# Mutating a nanobody against an actinomycete oxidase-family protein

An arginine on a target loop marked one side of this site, where it paired with an aspartate from the nanobody's CDR3. The rest took in hydrophobic strand residues and helices bearing tyrosines and acidic side chains. The target was a pyridoxamine 5'-phosphate oxidase N-terminal domain-containing protein from Actinomycetes. Nobody measured binding here; every structure and outcome is a computed prediction.

Target sequence: MADDTYDPRTLIADSSLGILATIRANGLPQLSPVTTVYDRDADTVLVSMTAGRAKTVNLRRDPRAAVEFTSADGYTWATAEGAVTLTGPGTEPDGPEVDALVEYYRRGAGEHPDWDEYRSVMVSDRRVLMTLHIERVYGEKLR

Starting nanobody: DVQLQASGGGSVQAGGSLRLSCVASQNLLSSFFVGWYRQVPGSQRERVALIIFRKIEYAGSVEGRFTISRDNAKNSIYLQMNNLKPEDSAVYYCRALIDEDYWGQGTQVTVSS

Predicted starting complex, target first:
């Protein structure tokens, strides 16, 4: 029986792994697992990705996206839908694009033991921050 | 393209120990999700141990006996397995989510009673 007191944002906040759906040029969905951070105050889902990957290219063309989350036992799920903004890739370790990736890590994990190394890798790996601005959330808890 | 190379499996008597290693062909600092899974023939692949950001999770059946770790300088993920039991026999797969989901080829662990 579905739990009608269930708030899908609870699972989103408790999750660090989701499935991102982006829109390919031919209109078909492209699905991939991503590591997520939920910002409750901004109501956004943050994802770090590499500039040249299919998901990133798709989002630059069409910013509509969804992220789905499913609990380990499969009986609780949530989907967040909305529009995406992309930040990066940055070319300066101390620049604002890399600052955004530092904040992503800080929100997900706290302080990194070596921020200088982290910042350098974000530049060399051409990392981009996806921010999903949530417009709709839905989901169900079945037990 | 990223490749994960798993090693360290083998045969051991019950009560013994093994240390599994998984070496990535790329820098793991961008990977915030790494783990070990295992599978016996005829069963679904099951989660053994995960690192998600700084949070570590273990399957109940291995907690207290197994320890997952990572060494970013060596681009490596490890699973220290102590007090092994026959039910731990399986193929063990490492996993890393970098820019896509990557899996190692597996390494066999066989525990005899």

Numbering is sequential along each chain, without an antibody scheme. Each mutant was built on the best design so far, the incumbent, and compared with it.

## CDR1 and the edge of CDR2

R54K changed a CDR2 arginine that rested on target Ala109. Following the mutation, the modelled complex was about equally stable, so the starting design stayed. Lysine touched the same alanine, and one long, positive side chain apparently served as well as the other.

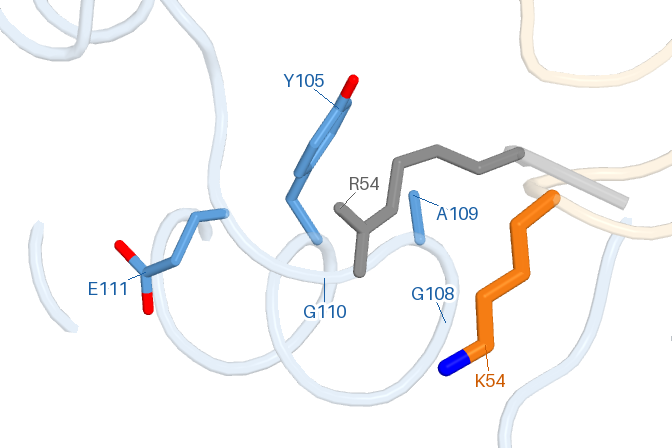
R54K near target Gly108, Ala109 and Gly110, with the old side chain gray, the new one orange and target residues blue. Each close-up shows one of several predicted models, with close polar atoms joined by dashes; the text counts only contacts that most of the models share.

S30D was combined with R54K. In CDR1, Ser30 had hydrogen-bonded to target Asp125 and leaned on target Arg127. This mutant was predicted to bind far less avidly than the incumbent, and no reliable binding arrangement emerged. Since R54K alone was neutral, the aspartate was the likely cause, perhaps through repulsion from Asp125.

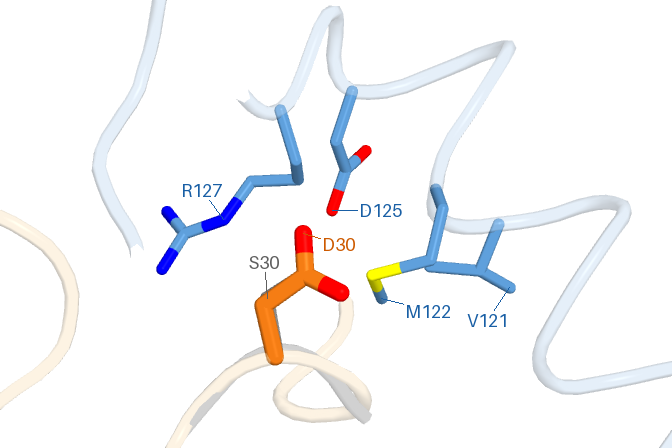
S30D laid onto the earlier design's pose, beside target Asp125 and Arg127.

S30A and F33L changed that same serine and a CDR1 phenylalanine lying against target Leu17. Set against the incumbent, predicted binding was superior, and both mutations were kept. Binder Ala30 gave up the hydrogen bond but still touched target Arg127, while the new leucine stayed on Leu17. Elsewhere, binder Leu29 reached target His112, binder Asp99 gained a hydrogen bond to target Thr50, and binder Phe32 left target Tyr118. Smaller side chains may have let the loops settle differently, though neither mutation was tested alone.

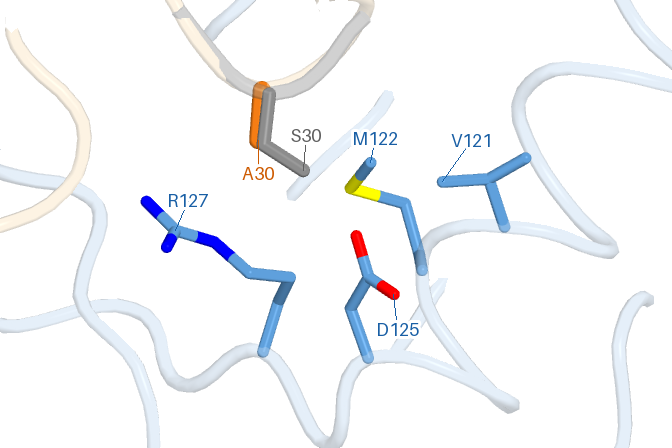
S30A with target Val121, Met122, Asp125 and Arg127.

L33N put an amide in place of the binder leucine touching target Leu17. Predicted affinity turned out much lower, and the nanobody could not be placed with confidence. Asparagine is close to leucine in size, so its polarity was the probable trouble against a hydrophobic partner.

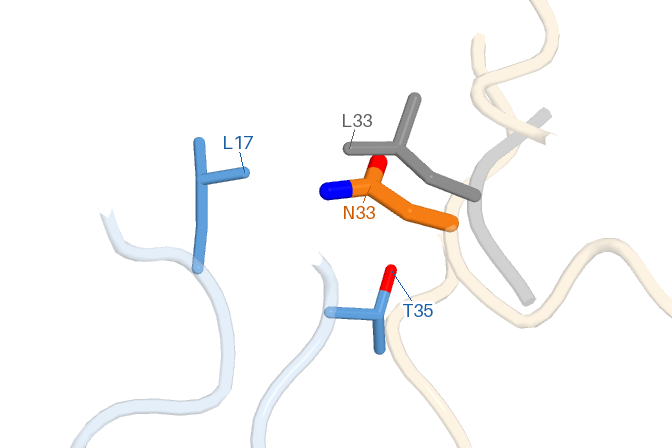
L33N beside target Leu17 and Thr35.

N27F and R54S came together. Binder Asn27 had touched target Val121 in the starting model, and binder Arg54 now hydrogen-bonded to the backbone of target Ala109. The resulting complex was predicted to be far less stable. With no trustworthy structure, the added bulk in CDR1 could not be separated from the lost reach and charge in CDR2.

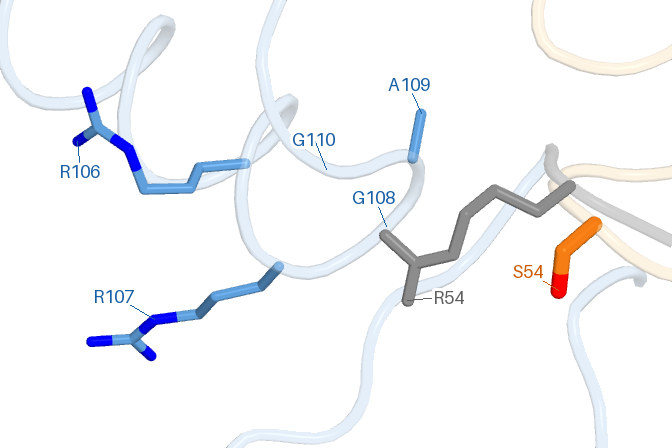
R54S beside the target stretch from Arg106 to Gly110.

## The patch around target Thr35 and its flanks

F32Y, F53Y and R54N altered the arginine on target Ala109 and two phenylalanines that both touched target Thr35 and Tyr104. Binder Phe32 also met target Tyr105, while binder Phe53 spread from target Ser16 to Ala109. The mutant was expected to bind less avidly than the incumbent.

Yet binder Tyr32 gained a hydrogen bond to target Tyr118, binder Tyr53 bonded to target Thr35, Tyr104 and the Thr36 backbone, and binder Asn54 kept the backbone bond to Ala109. Burying a hydroxyl means stripping away its water, and the new bonds may not have repaid that cost.

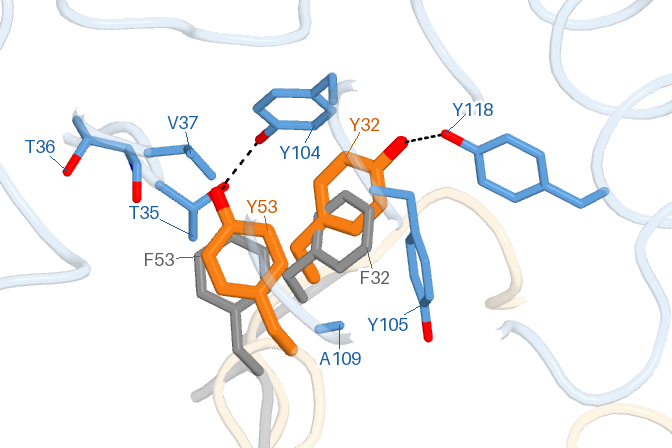
F53Y and F32Y among target Thr35, Thr36, Tyr104, Tyr105 and Tyr118.

N27V, A30T and R54Q replaced residues lying by target Val121, Arg127 and Ala109, respectively. Compared with the incumbent, computed binding was far inferior, with no dependable docking. Valine and threonine branch close to the backbone and might have crowded CDR1, but no single mutation could be blamed.

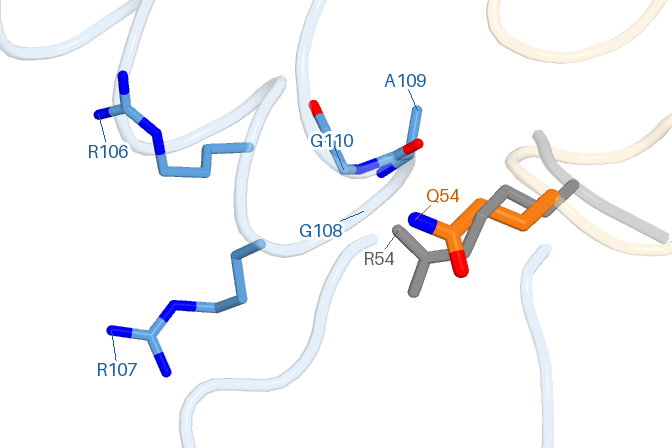
R54Q near target Arg107, Gly108 and Ala109.

F32M replaced the CDR1 ring that sat against target Thr35, Tyr104 and Tyr105. Predicted affinity came out higher, making this the incumbent. Methionine kept Thr35 and Tyr105 and gained no partner, so contacts alone did not explain the improvement. A flexible, nonpolar chain may have fitted this space more comfortably than a rigid ring.

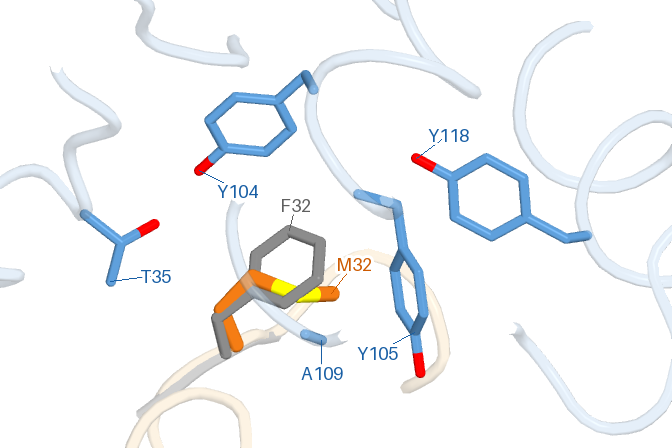
F32M with target Thr35, Tyr104 and Tyr105.

## CDR3 at target Arg53, and the neighbouring loops

Y102E exchanged a CDR3 tyrosine that hydrogen-bonded to target Arg53. Afterwards the modelled complex was about as stable as before, and the tyrosine stayed. Glutamate made no lasting target contact despite its complementary charge, which suggested that the original hydrogen bond was worth little.

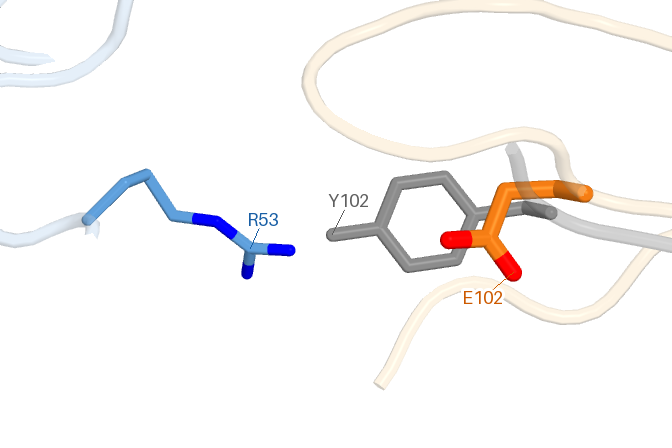
Y102E beside target Arg53.

N27D and L33Q changed an asparagine that grazed target Glu117 and Val121, and the leucine on target Leu17. This mutant was predicted to bind much less avidly, and its placement was uncertain. Glutamine plausibly repeated the polarity problem of L33N, while an aspartate near target Glu117 could have added repulsion.

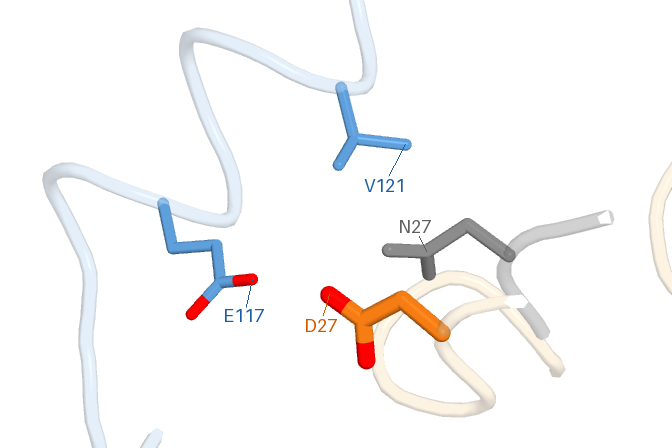
N27D near target Glu117 and Val121.

A30Y, L97F and D101W introduced aromatic rings. Binder Ala30 had touched target Arg127, binder Leu97 lay on target Pro33 and Val34, and binder Asp101 just brushed that proline. Against the incumbent, modelled binding proved far inferior.

The new tyrosine nevertheless reached target Tyr118, Val121 and Met122 and hydrogen-bonded to Asp125. The phenylalanine added target Thr35, while the tryptophan remained marginal. These contacts did not account for the loss, although strain from the extra bulk was one possibility.

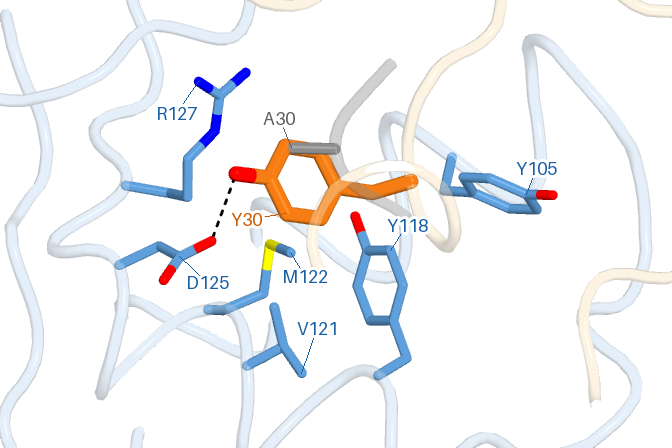
A30Y among target Tyr118, Val121, Met122, Asp125 and Arg127.

F53I and D99N changed the CDR2 ring on the target's Thr35 patch and a CDR3 aspartate. That aspartate had formed salt bridges with target Arg53 and Arg127, plus hydrogen bonds to target Thr50 and Lys55. Computed affinity turned out far lower, and no convincing complex formed. Neutralizing a charge between two arginines was a plausible cost, but the isoleucine could also have contributed.

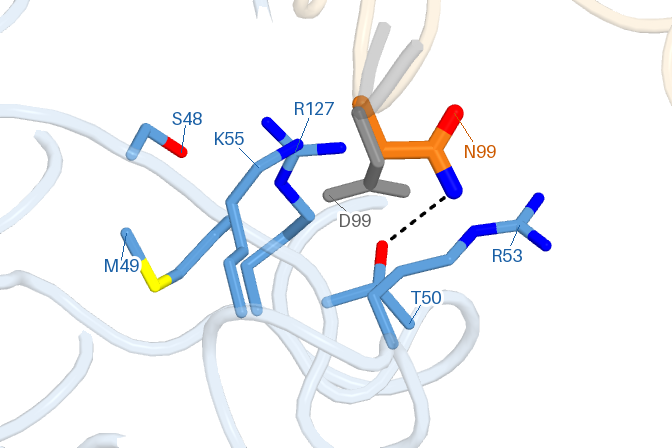
D99N with target Thr50, Arg53, Lys55 and Arg127.

## The target's Val121 helix and the surface under CDR2

L29M swapped the CDR1 leucine resting on target Glu117 and Val121. The complex was predicted to be about equally stable, leaving the incumbent in place. Methionine also reached target His112 and Tyr118, but the cost of ordering a more flexible chain may have offset that.

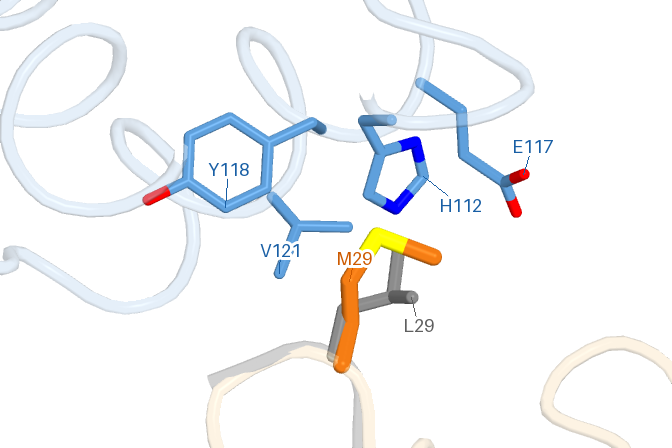
L29M beside target His112, Glu117, Tyr118 and Val121.

F53W enlarged the binder ring against target Thr35 and Tyr104, while L97D replaced the leucine on target Pro33 and Val34. The mutant was expected to bind far less avidly, and it found no well-defined position. A carboxylate on a nonpolar patch, an oversized ring, or both could have been responsible.

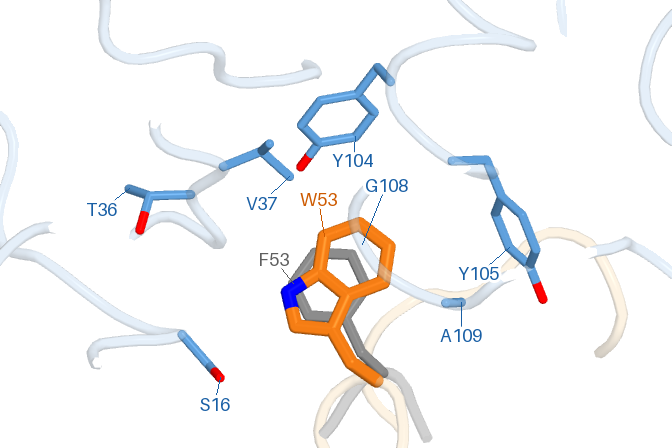
F53W among target Ser16, Val37, Tyr104 and Ala109.

L29I and R54K changed the leucine on target Glu117 and Val121 and the arginine on target Ala109. Predicted binding was superior to the incumbent's, and both were carried forward. Binder Ile29 added target Tyr118, and binder Lys54 hydrogen-bonded to the Ala109 backbone. The earlier neutral result for R54K pointed toward isoleucine's shape suiting the helix, though that comparison came from a different background.

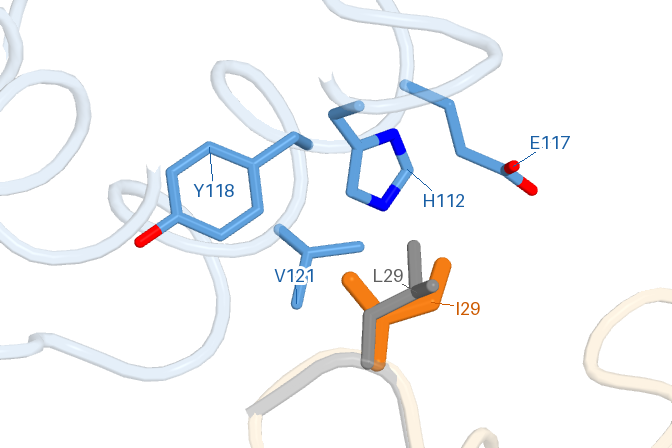
L29I with target His112, Glu117, Tyr118 and Val121.

F53I was paired with K54R, which reverted the lysine bonded to target Ala109. Binder Phe53 had covered target Ser16, Thr35, Thr36, Val37, Tyr104, Gly108 and Ala109. Modelled affinity came out much lower. Isoleucine retained only Ser16, Gly108 and Ala109, arginine kept the backbone bond, and binder Asp99 lost its salt bridge to target Arg127. Arginine had been tolerated before, so an awkward fit of the branched isoleucine seemed the likelier cause.

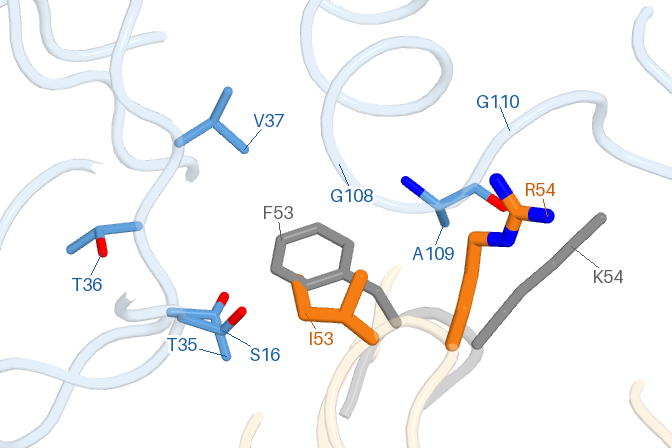
F53I and K54R near target Ser16, Thr35, Gly108 and Ala109.

V34I, I52L and F53A were made together. Binder Val34 had no persistent target contact, binder Ile52 touched target Ser16, and binder Phe53 covered the patch just described. Following these mutations, the modelled complex was more stable, and all three were kept.

Binder Ile34 still had no steady partner, Leu52 added target Leu17, and the new alanine only skimmed target Ser16, Gly108 and Ala109. In CDR1, Asn27 gained a hydrogen bond to target Asp125, Ile29 a backbone bond to target His112, and Met32 a contact with target Gly108. The salt bridge to target Arg127 disappeared again, so neither that loss nor removal of the ring was necessarily harmful. A small residue may have let the loops reseat where isoleucine could not, but the credit belonged to the combination.

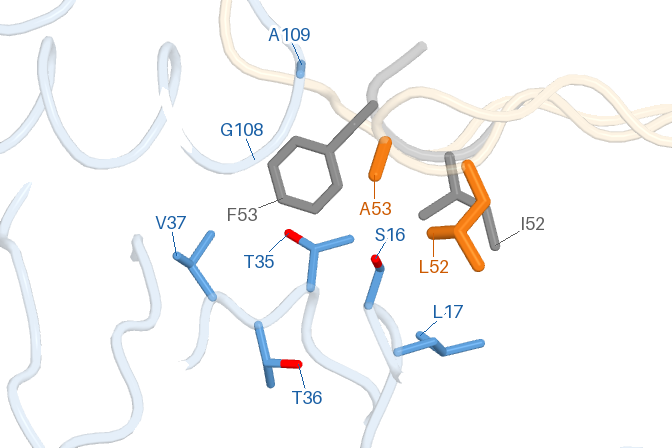
F53A and I52L with target Ser16, Leu17, Gly108 and Ala109.

## What the site asks of a binder

That mutant was the best overall, with a confidently modelled interface and far better predicted binding than the start. It carried L29I, S30A, F32M, F33L, V34I, I52L, F53A and R54K.

Final nanobody: DVQLQASGGGSVQAGGSLRLSCVASQNLIASMLIGWYRQVPGSQRERVALILAKKIEYAGSVEGRFTISRDNAKNSIYLQMNNLKPEDSAVYYCRALIDEDYWGQGTQVTVSS

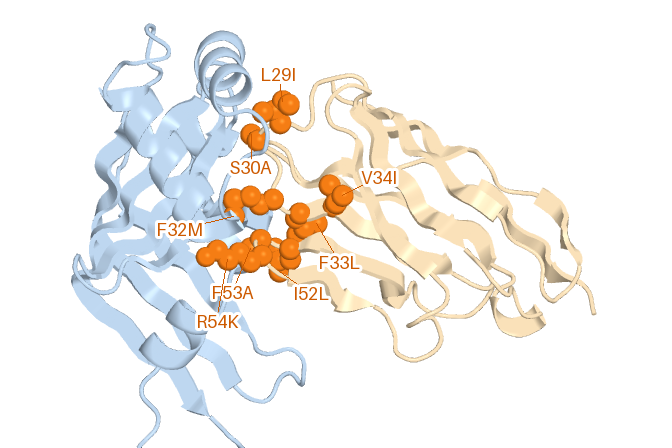
The final complex, with the target pale blue, the binder pale orange and side chains that differ from the start as orange spheres.

The predictions favored modestly sized nonpolar side chains in CDR1: Ile29 on the target's Val121 helix, Ala30 by target Arg127, Met32 against target Thr35 and Tyr105, and Leu33 on target Leu17. Single mutations supported the last two most directly. In CDR2, they favored Leu52 with Ala53, tested only alongside V34I, and accepted lysine or arginine at position 54. Every incumbent kept binder Leu97 on target Pro33 and Val34 and binder Asp99 against target Arg53, although neither was mutated alone. Binder Tyr102 appeared replaceable.

The models argued against a polar residue facing target Leu17 and an acid at binder position 30. With less certainty, since the mutations came in groups, they also disfavored larger aromatics, isoleucine at binder position 53, a charge at 97 and a neutral residue at 99. Extra contacts and hydrogen bonds were, on their own, a poor guide to predicted binding.